The target was acylphosphatase from the Parcubacteria group: MKNIVRIRIRITGRVQGVGFRYFVRDAARKYYIKGLVKNNSDGSLEIDAESTRTNILSFIEEIKRGPAFSKVDQCETAVQEKTKGYSAFRVE

The starting binder was a nanobody, numbered here sequentially along its chain: QVQLQESGGGLVQAGDSLRLSCAASGRTFSIYAMGWFRQAPGKEREFVAGIDVELGVTHYADFVKGRFTISRDNVKNTVYLQMNSLKPEDTAVYYCAARVRVIFGWGPGLFDYWGQGTQVTVSS

Predicted structure:
Amino acid sequence: MKNIVRIRIRITGRVQGVGFRYFVRDAARKYYIKGLVKNNSDGSLEIDAESTRTNILSFIEEIKRGPAFSKVDQCETAVQEKTKGYSAFRVE
Amino acid sequence: QVQLQESGGGLVQAGDSLRLSCAASGRTFSIYAMGWFRQAPGKEREFVAGIDVELGVTHYADFVKGRFTISRDNVKNTVYLQMNSLKPEDTAVYYCAARVRVIFGWGPGLFDYWGQGTQVTVSS
């Protein structure tokens, strides 16, 4: 039995208008992440992610690199107390 | 109901290293994040480094620039701050802090428990 962890991630920098949400979706497929990604009005990117601890750690390392025209200044994380039970990963 | 105790501060010369330790006791299972902050005379307390307890993901203030490393002992509920290449501007009281709320951010107002602080003084 594998334990699912839910984590929220906020990414700041040059992260909107550079294909980052679709980069995240592709990484989520690769590492078996369920959840969502969206642009925030303050220019940051927000991700809500559910998977095993190992998958989430690999996912975080990939999104820190970002797509070719991005610049990641900060990658903040907050492990959540309860999962939401996402069944897919979606771009909002 | 969390107690934090720092150790390892002292007087060193520029270029030296120090390792700070922070031992947590009490209801340590409730801790979601731990961090190091510092406060120089006449300045506000500022974030230095932090670590997420569940995943071990680390975060650093920009002024650190790779000189400091936060780590956690998985067994002892202890976090460390390895401070290399110390500069006189690193002189401050260093505080350990713990957060039991599940929230974003590393501002000092987001942390629920604090140690008493340990003085780090860096002379030229």

Every structure and outcome described here was computed, and none was measured.

The first design carried L55N, in CDR2. The starting nanobody, which served as the reference, had no reliably modelled position on the target, so the partners of its L55 were unknown. Predicted affinity was lowered. The variant could not be placed reliably either, leaving no contacts to explain the cost of exchanging leucine for a polar amide.

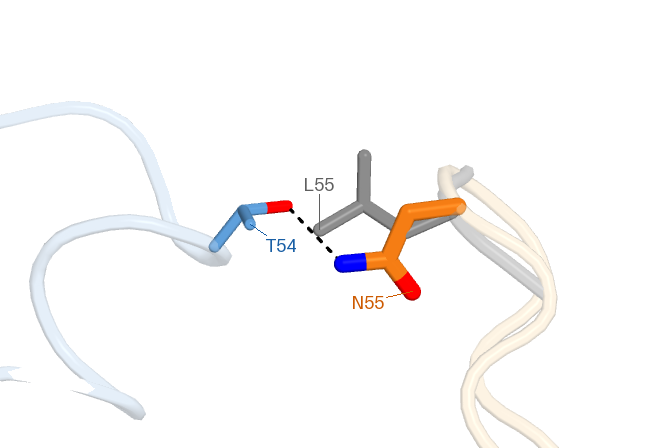
L55N is shown near target T54, with the old binder laid onto the new pose, the old side chain gray, the new one orange and target residues blue. Dashes in these pictures mark polar contacts in a single prediction; the discussion ignores those that don't recur across predictions.

Y32L+F104R replaced two aromatic residues of unknown contacts, putting leucine in CDR1 and a positive charge in CDR3. The computed verdict was reduced binding. The binding geometry remained uncertain, and the loss could not be assigned to either mutation.

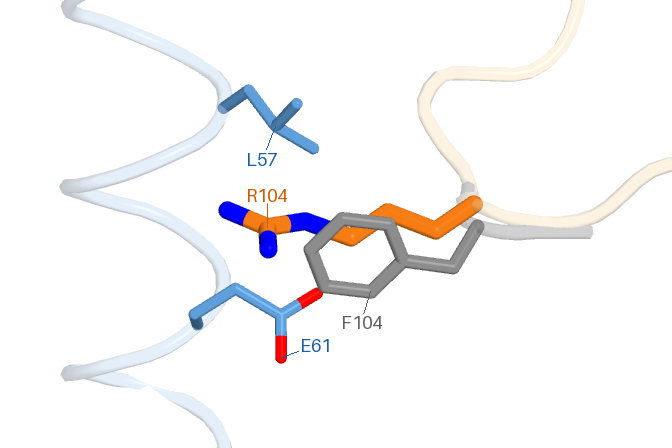
F104R is shown near target L57 and E61, with the old binder laid onto the new pose.

In D52Y+F104N, a CDR2 aspartate became aromatic and the CDR3 phenylalanine became a small amide; neither original residue had established partners. The result was a loss in predicted binding relative to the reference. No dependable interface emerged to account for it.

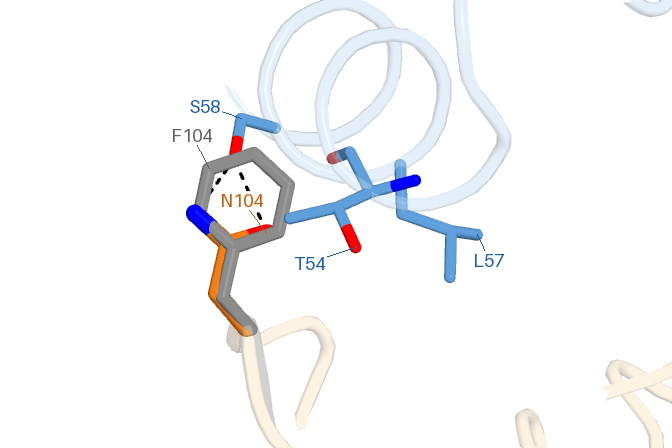
F104N is shown near target T54, L57 and S58, with the old binder laid onto the new pose.

F104W enlarged the binder's still unplaced phenyl ring to an indole. It hurt predicted binding. The model stayed ambiguous, although the result suggested that aromatic character alone did not make a substitute for phenylalanine.

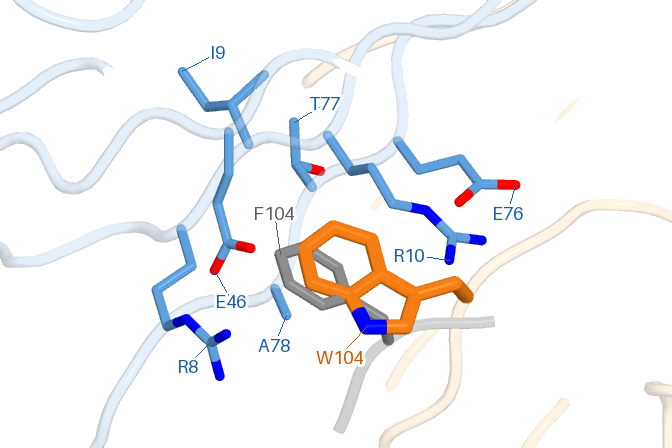
F104W is shown with target R8, I9, R10, E46 and E76 to A78.

F104N was then made alone, again with no known contacts for the ring it removed. Modelled affinity fell below that of the reference. Asparagine was thus unfavorable even without D52Y, though the unsettled geometry offered no reason.

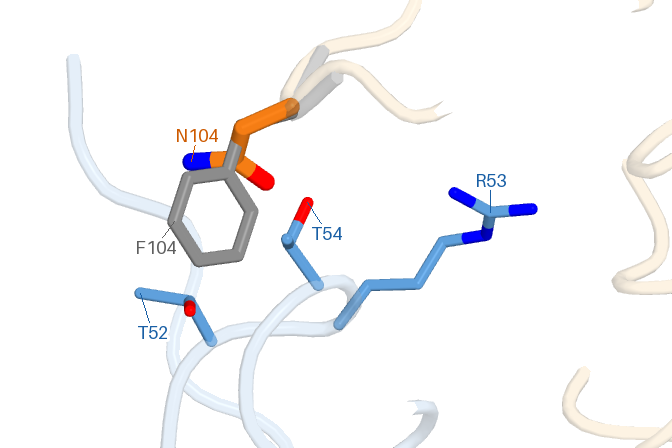
F104N is shown near target T52, R53 and T54, with the old binder laid onto the new pose.

F104Q replaced the same ring with an amide one methylene longer. The prediction was for reduced binding. The added reach did not give the nanobody a well-defined site.

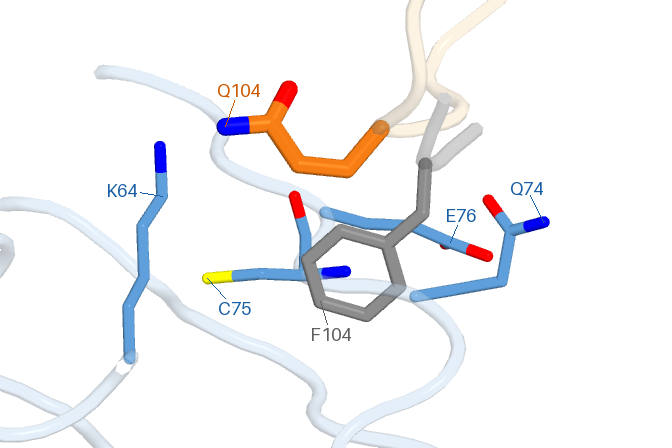
F104Q is shown near target K64, Q74, C75 and E76, with the old binder laid onto the new pose.

F104G removed that side chain altogether. Comparison with the reference showed a loss in computed binding, and placement was again doubtful. Since larger, polar and absent side chains had all fared worse, phenylalanine seemed to supply something useful that the structures could not yet identify.

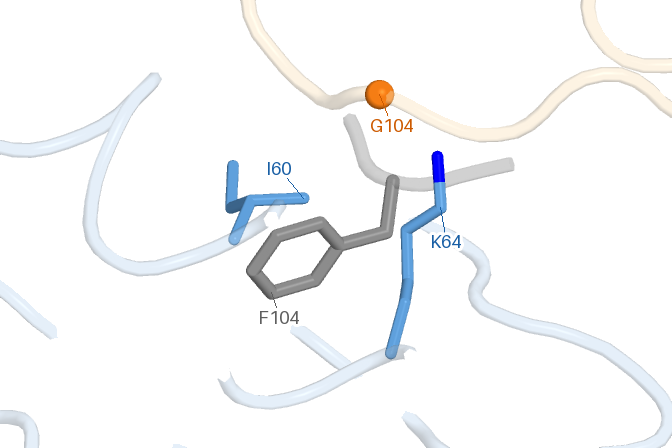
F104G is shown near target I60 and K64, with the old binder laid onto the new pose.

V102G removed a branched side chain, also of unknown contacts, from nearby in CDR3. It helped predicted binding greatly. The nanobody now took up a well-defined position, with the backbone of its G102 hydrogen-bonded to Q80 in a target loop. Glycine probably allowed a close approach or a backbone conformation that valine had hindered. The V102G design became the reference.

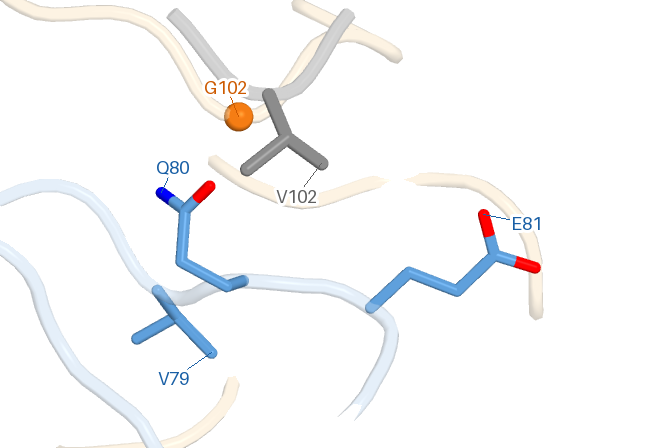
V102G is shown with target V79, Q80 and E81.

E54D shortened a CDR2 glutamate that lay against the target's strand residues V5 and V79 and made a backbone hydrogen bond to its helical R53. Expected affinity was lowered. Aspartate only grazed those residues, and the hydrogen bond was gone. Because the charge was unchanged, the likely cause was the missing methylene, which had provided reach and nonpolar surface toward the valines.

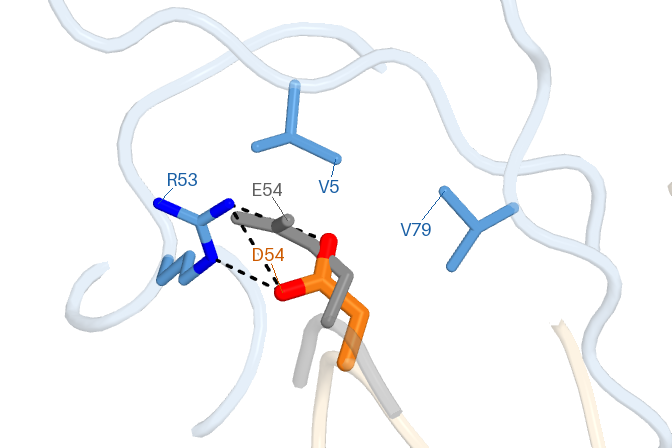
E54D is shown with target V5, R53 and V79.

G102I put a branched side chain on the binder residue whose backbone bonded to target Q80. The verdict was greatly reduced binding in the model. The nanobody no longer had a definite position. Isoleucine and valine both branch at the beta carbon, and their poor showing beside glycine supported the inference that this part of CDR3 needed room or backbone freedom.

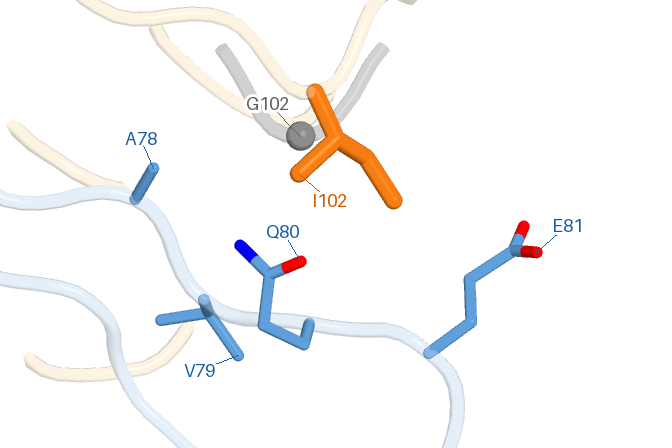
G102I is shown with target A78, V79, Q80 and E81.

D52M+F104D altered the binder's D52, which was in marginal contact with target V79, and its F104, which lay across the target strands bearing R8, I9 and R10 and E76, T77 and A78. The result was a large predicted loss relative to the reference, with no trustworthy interface remaining. Aspartate might seem suited to the nearby arginines, but it could hardly cover the surface that a ring did, and target E76 might repel it. A contribution from D52M could not be excluded.

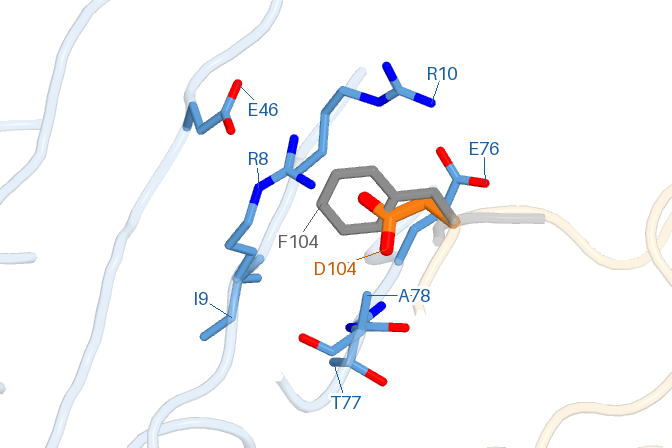
F104D is shown with target R8, I9, R10, E46 and E76 to A78, with the variant laid onto the earlier design's pose.

Y32F+E54I made two binder positions less polar. Y32 had rested against target V79 and E81, and E54 against target V5 and V79. The pair made little difference to predicted binding and was not carried forward. F32 kept the tyrosine's partners and added target Q80, while I54 preserved both the valine contacts and the backbone bond to target R53. Unless the mutations offset each other, neither the hydroxyl at 32 nor the charge at 54 was essential.

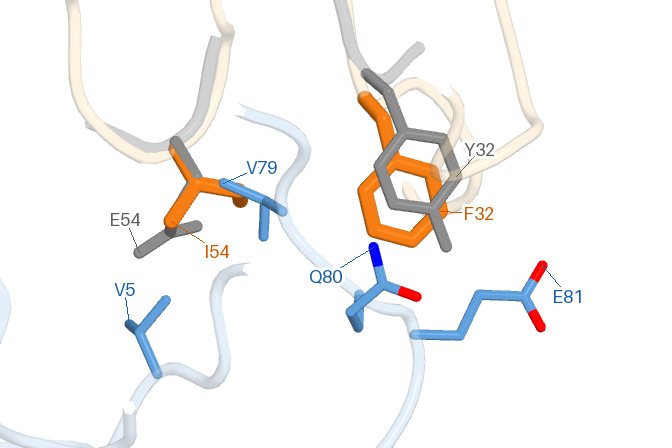
E54I and Y32F are shown with target V5, V79, Q80 and E81.

L55I+V57K changed two CDR2 residues. The binder's L55 had nestled among target I7, I56 and V79, with a backbone hydrogen bond to R53, while its V57 just reached target L57, I60 and T77. Computed affinity dropped far below that of the reference, and the binding geometry became uncertain. Moving the branch point at 55 may have spoiled the fit, or lysine may have been ill suited to largely nonpolar surroundings. The design did not separate these possibilities.

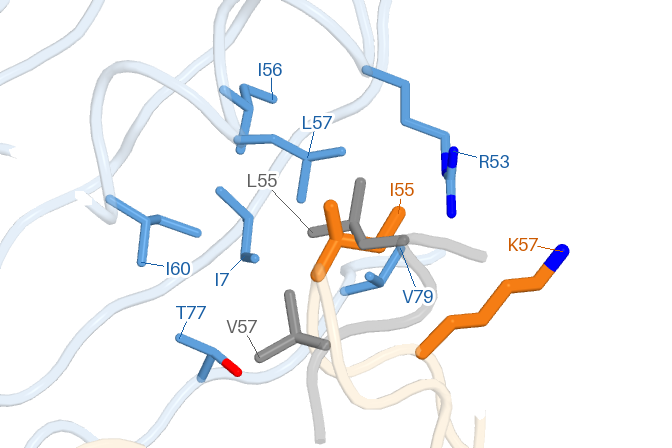
L55I and V57K are shown with target I7, R53, I56, L57, I60, T77 and V79.

V57I added one carbon to the binder valine that skimmed target L57, I60 and T77. The predicted verdict was improved binding. Isoleucine sat more firmly against L57 on the target's helix and T77 on its strand, though it no longer reached I60. The longer hydrophobic side chain probably filled a small gap. This design, carrying V57I+V102G, became the reference.

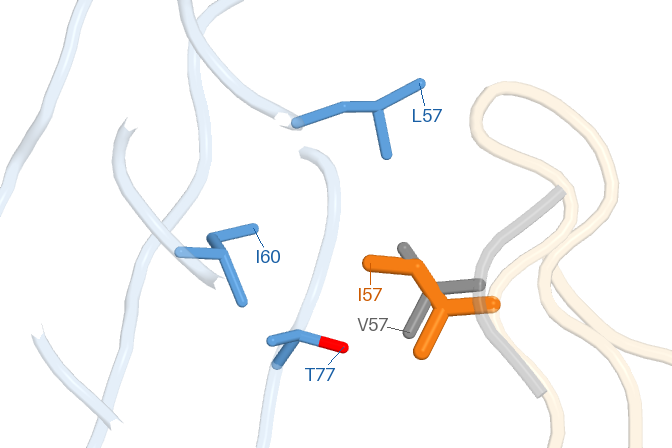
V57I is shown with target L57, I60 and T77.

F104Y added a hydroxyl to the binder ring that covered target R8 to R10 and E76 to A78. Predicted binding was roughly at parity with the reference, and phenylalanine was retained. Tyrosine covered the same surface and formed hydrogen bonds to target E46 and the backbone of target I9. Those bonds may only have repaid the cost of stripping water from the polar groups involved.

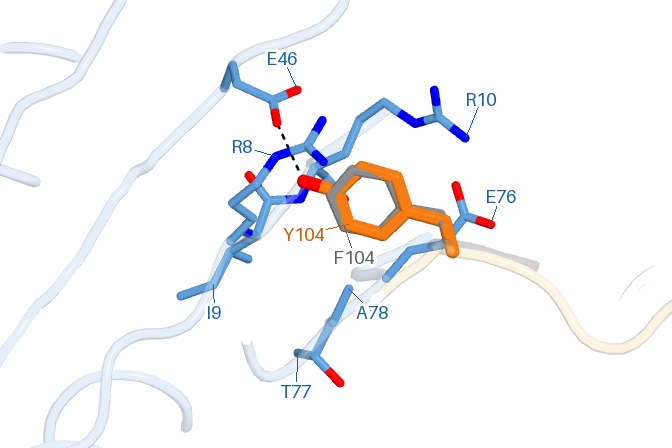
F104Y is shown with target R8, I9, R10, E46 and E76 to A78.

L55A+F104Y combined that same ring substitution with truncation of the binder's L55, which in the reference contacted target I7, R53, I56 and V79. The combination hurt predicted binding severely, and the nanobody could no longer be placed with confidence. Because F104Y alone had been about neutral on this reference, L55A was the likely cause. A methyl group would leave bare much of the hydrophobic patch that leucine had covered.

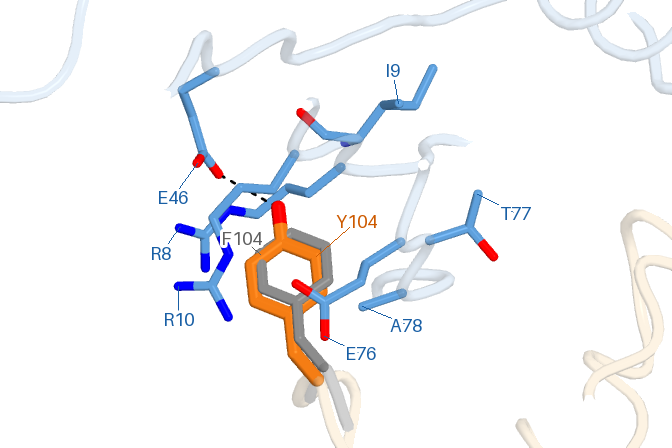
The F104Y mutation of L55A+F104Y is shown with target R8, I9, R10, E46 and E76 to A78.

Y32N+D52I replaced the CDR1 tyrosine lying against target V79 and E81 and the CDR2 aspartate at the edge of target V79. Predicted affinity rose far above that of the reference, and both mutations were kept. N32 traded the ring's contacts for a hydrogen bond to the backbone of target V79, while I52 made only light contact with target T77 and V79. The binder's L55 also ceased to lean on target R53, although a backbone hydrogen bond linked them. The gain may have come from the new bond at 32, from removing a charge beside a hydrophobic surface at 52, or from both, since neither mutation was tried alone.

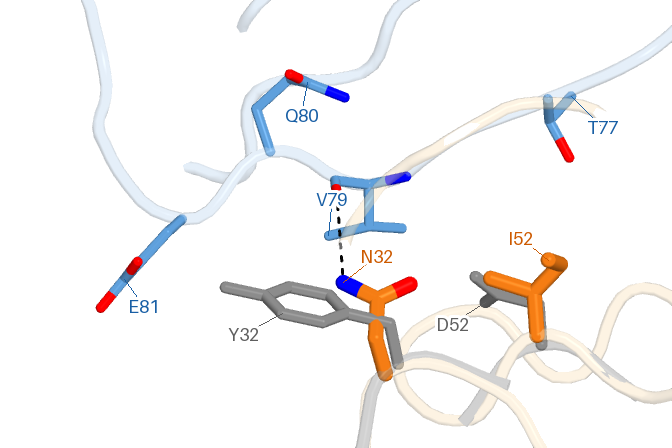
Y32N and D52I are shown with target T77, V79, Q80 and E81.

The best design overall carried Y32N+D52I+V57I+V102G, had a confidently modelled interface and was predicted to bind far better than the starting nanobody: QVQLQESGGGLVQAGDSLRLSCAASGRTFSINAMGWFRQAPGKEREFVAGIIVELGITHYADFVKGRFTISRDNVKNTVYLQMNSLKPEDTAVYYCAARVRGIFGWGPGLFDYWGQGTQVTVSS

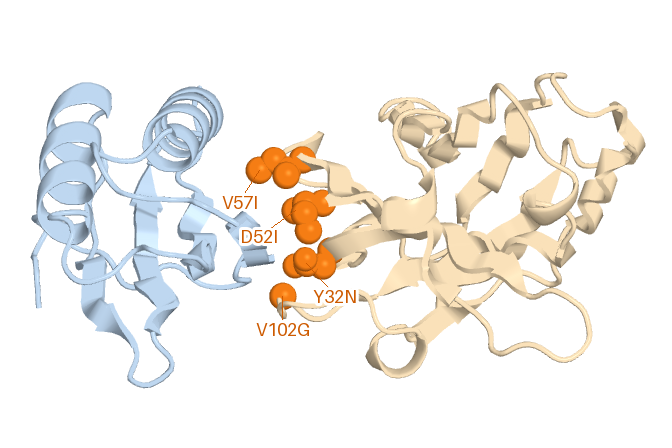
The whole final complex is shown with the target pale blue, the binder pale orange and the side chains that differ from the start as orange spheres.

Taken together, the predictions favored a binder that laid nonpolar side chains over the target's strands and adjoining helix and made hydrogen bonds involving the backbone. Two binder residues supplied the broadest contacts. Position 104, over target R8 to R10 and E76 to A78, was best served by phenylalanine or tyrosine. Position 55, against target I7, I56, L57 and V79, was best served by leucine. Isoleucine was preferred to valine at binder position 57, beside target L57, and position 54 appeared to need enough side chain to meet target V5 and V79, as glutamate and isoleucine did.

The polar links ran from the backbones of binder residues 54 and 55 to target R53, from binder G102 to target Q80, and from binder N32 to the backbone of target V79. Glycine at 102 gave the largest predicted gain of any single mutation, while asparagine at 32 and isoleucine at 52 were favored as a pair.

The predictions argued against beta-branched residues at binder position 102, shortening 54 to aspartate, and asparagine or alanine at 55. Tryptophan, amides and glycine at 104 were also disfavored, though they were tried only before the nanobody had a defined site. Charged residues at 104, isoleucine at 55 and lysine at 57 appeared only in unfavorable double mutants, so the case for avoiding each was less direct.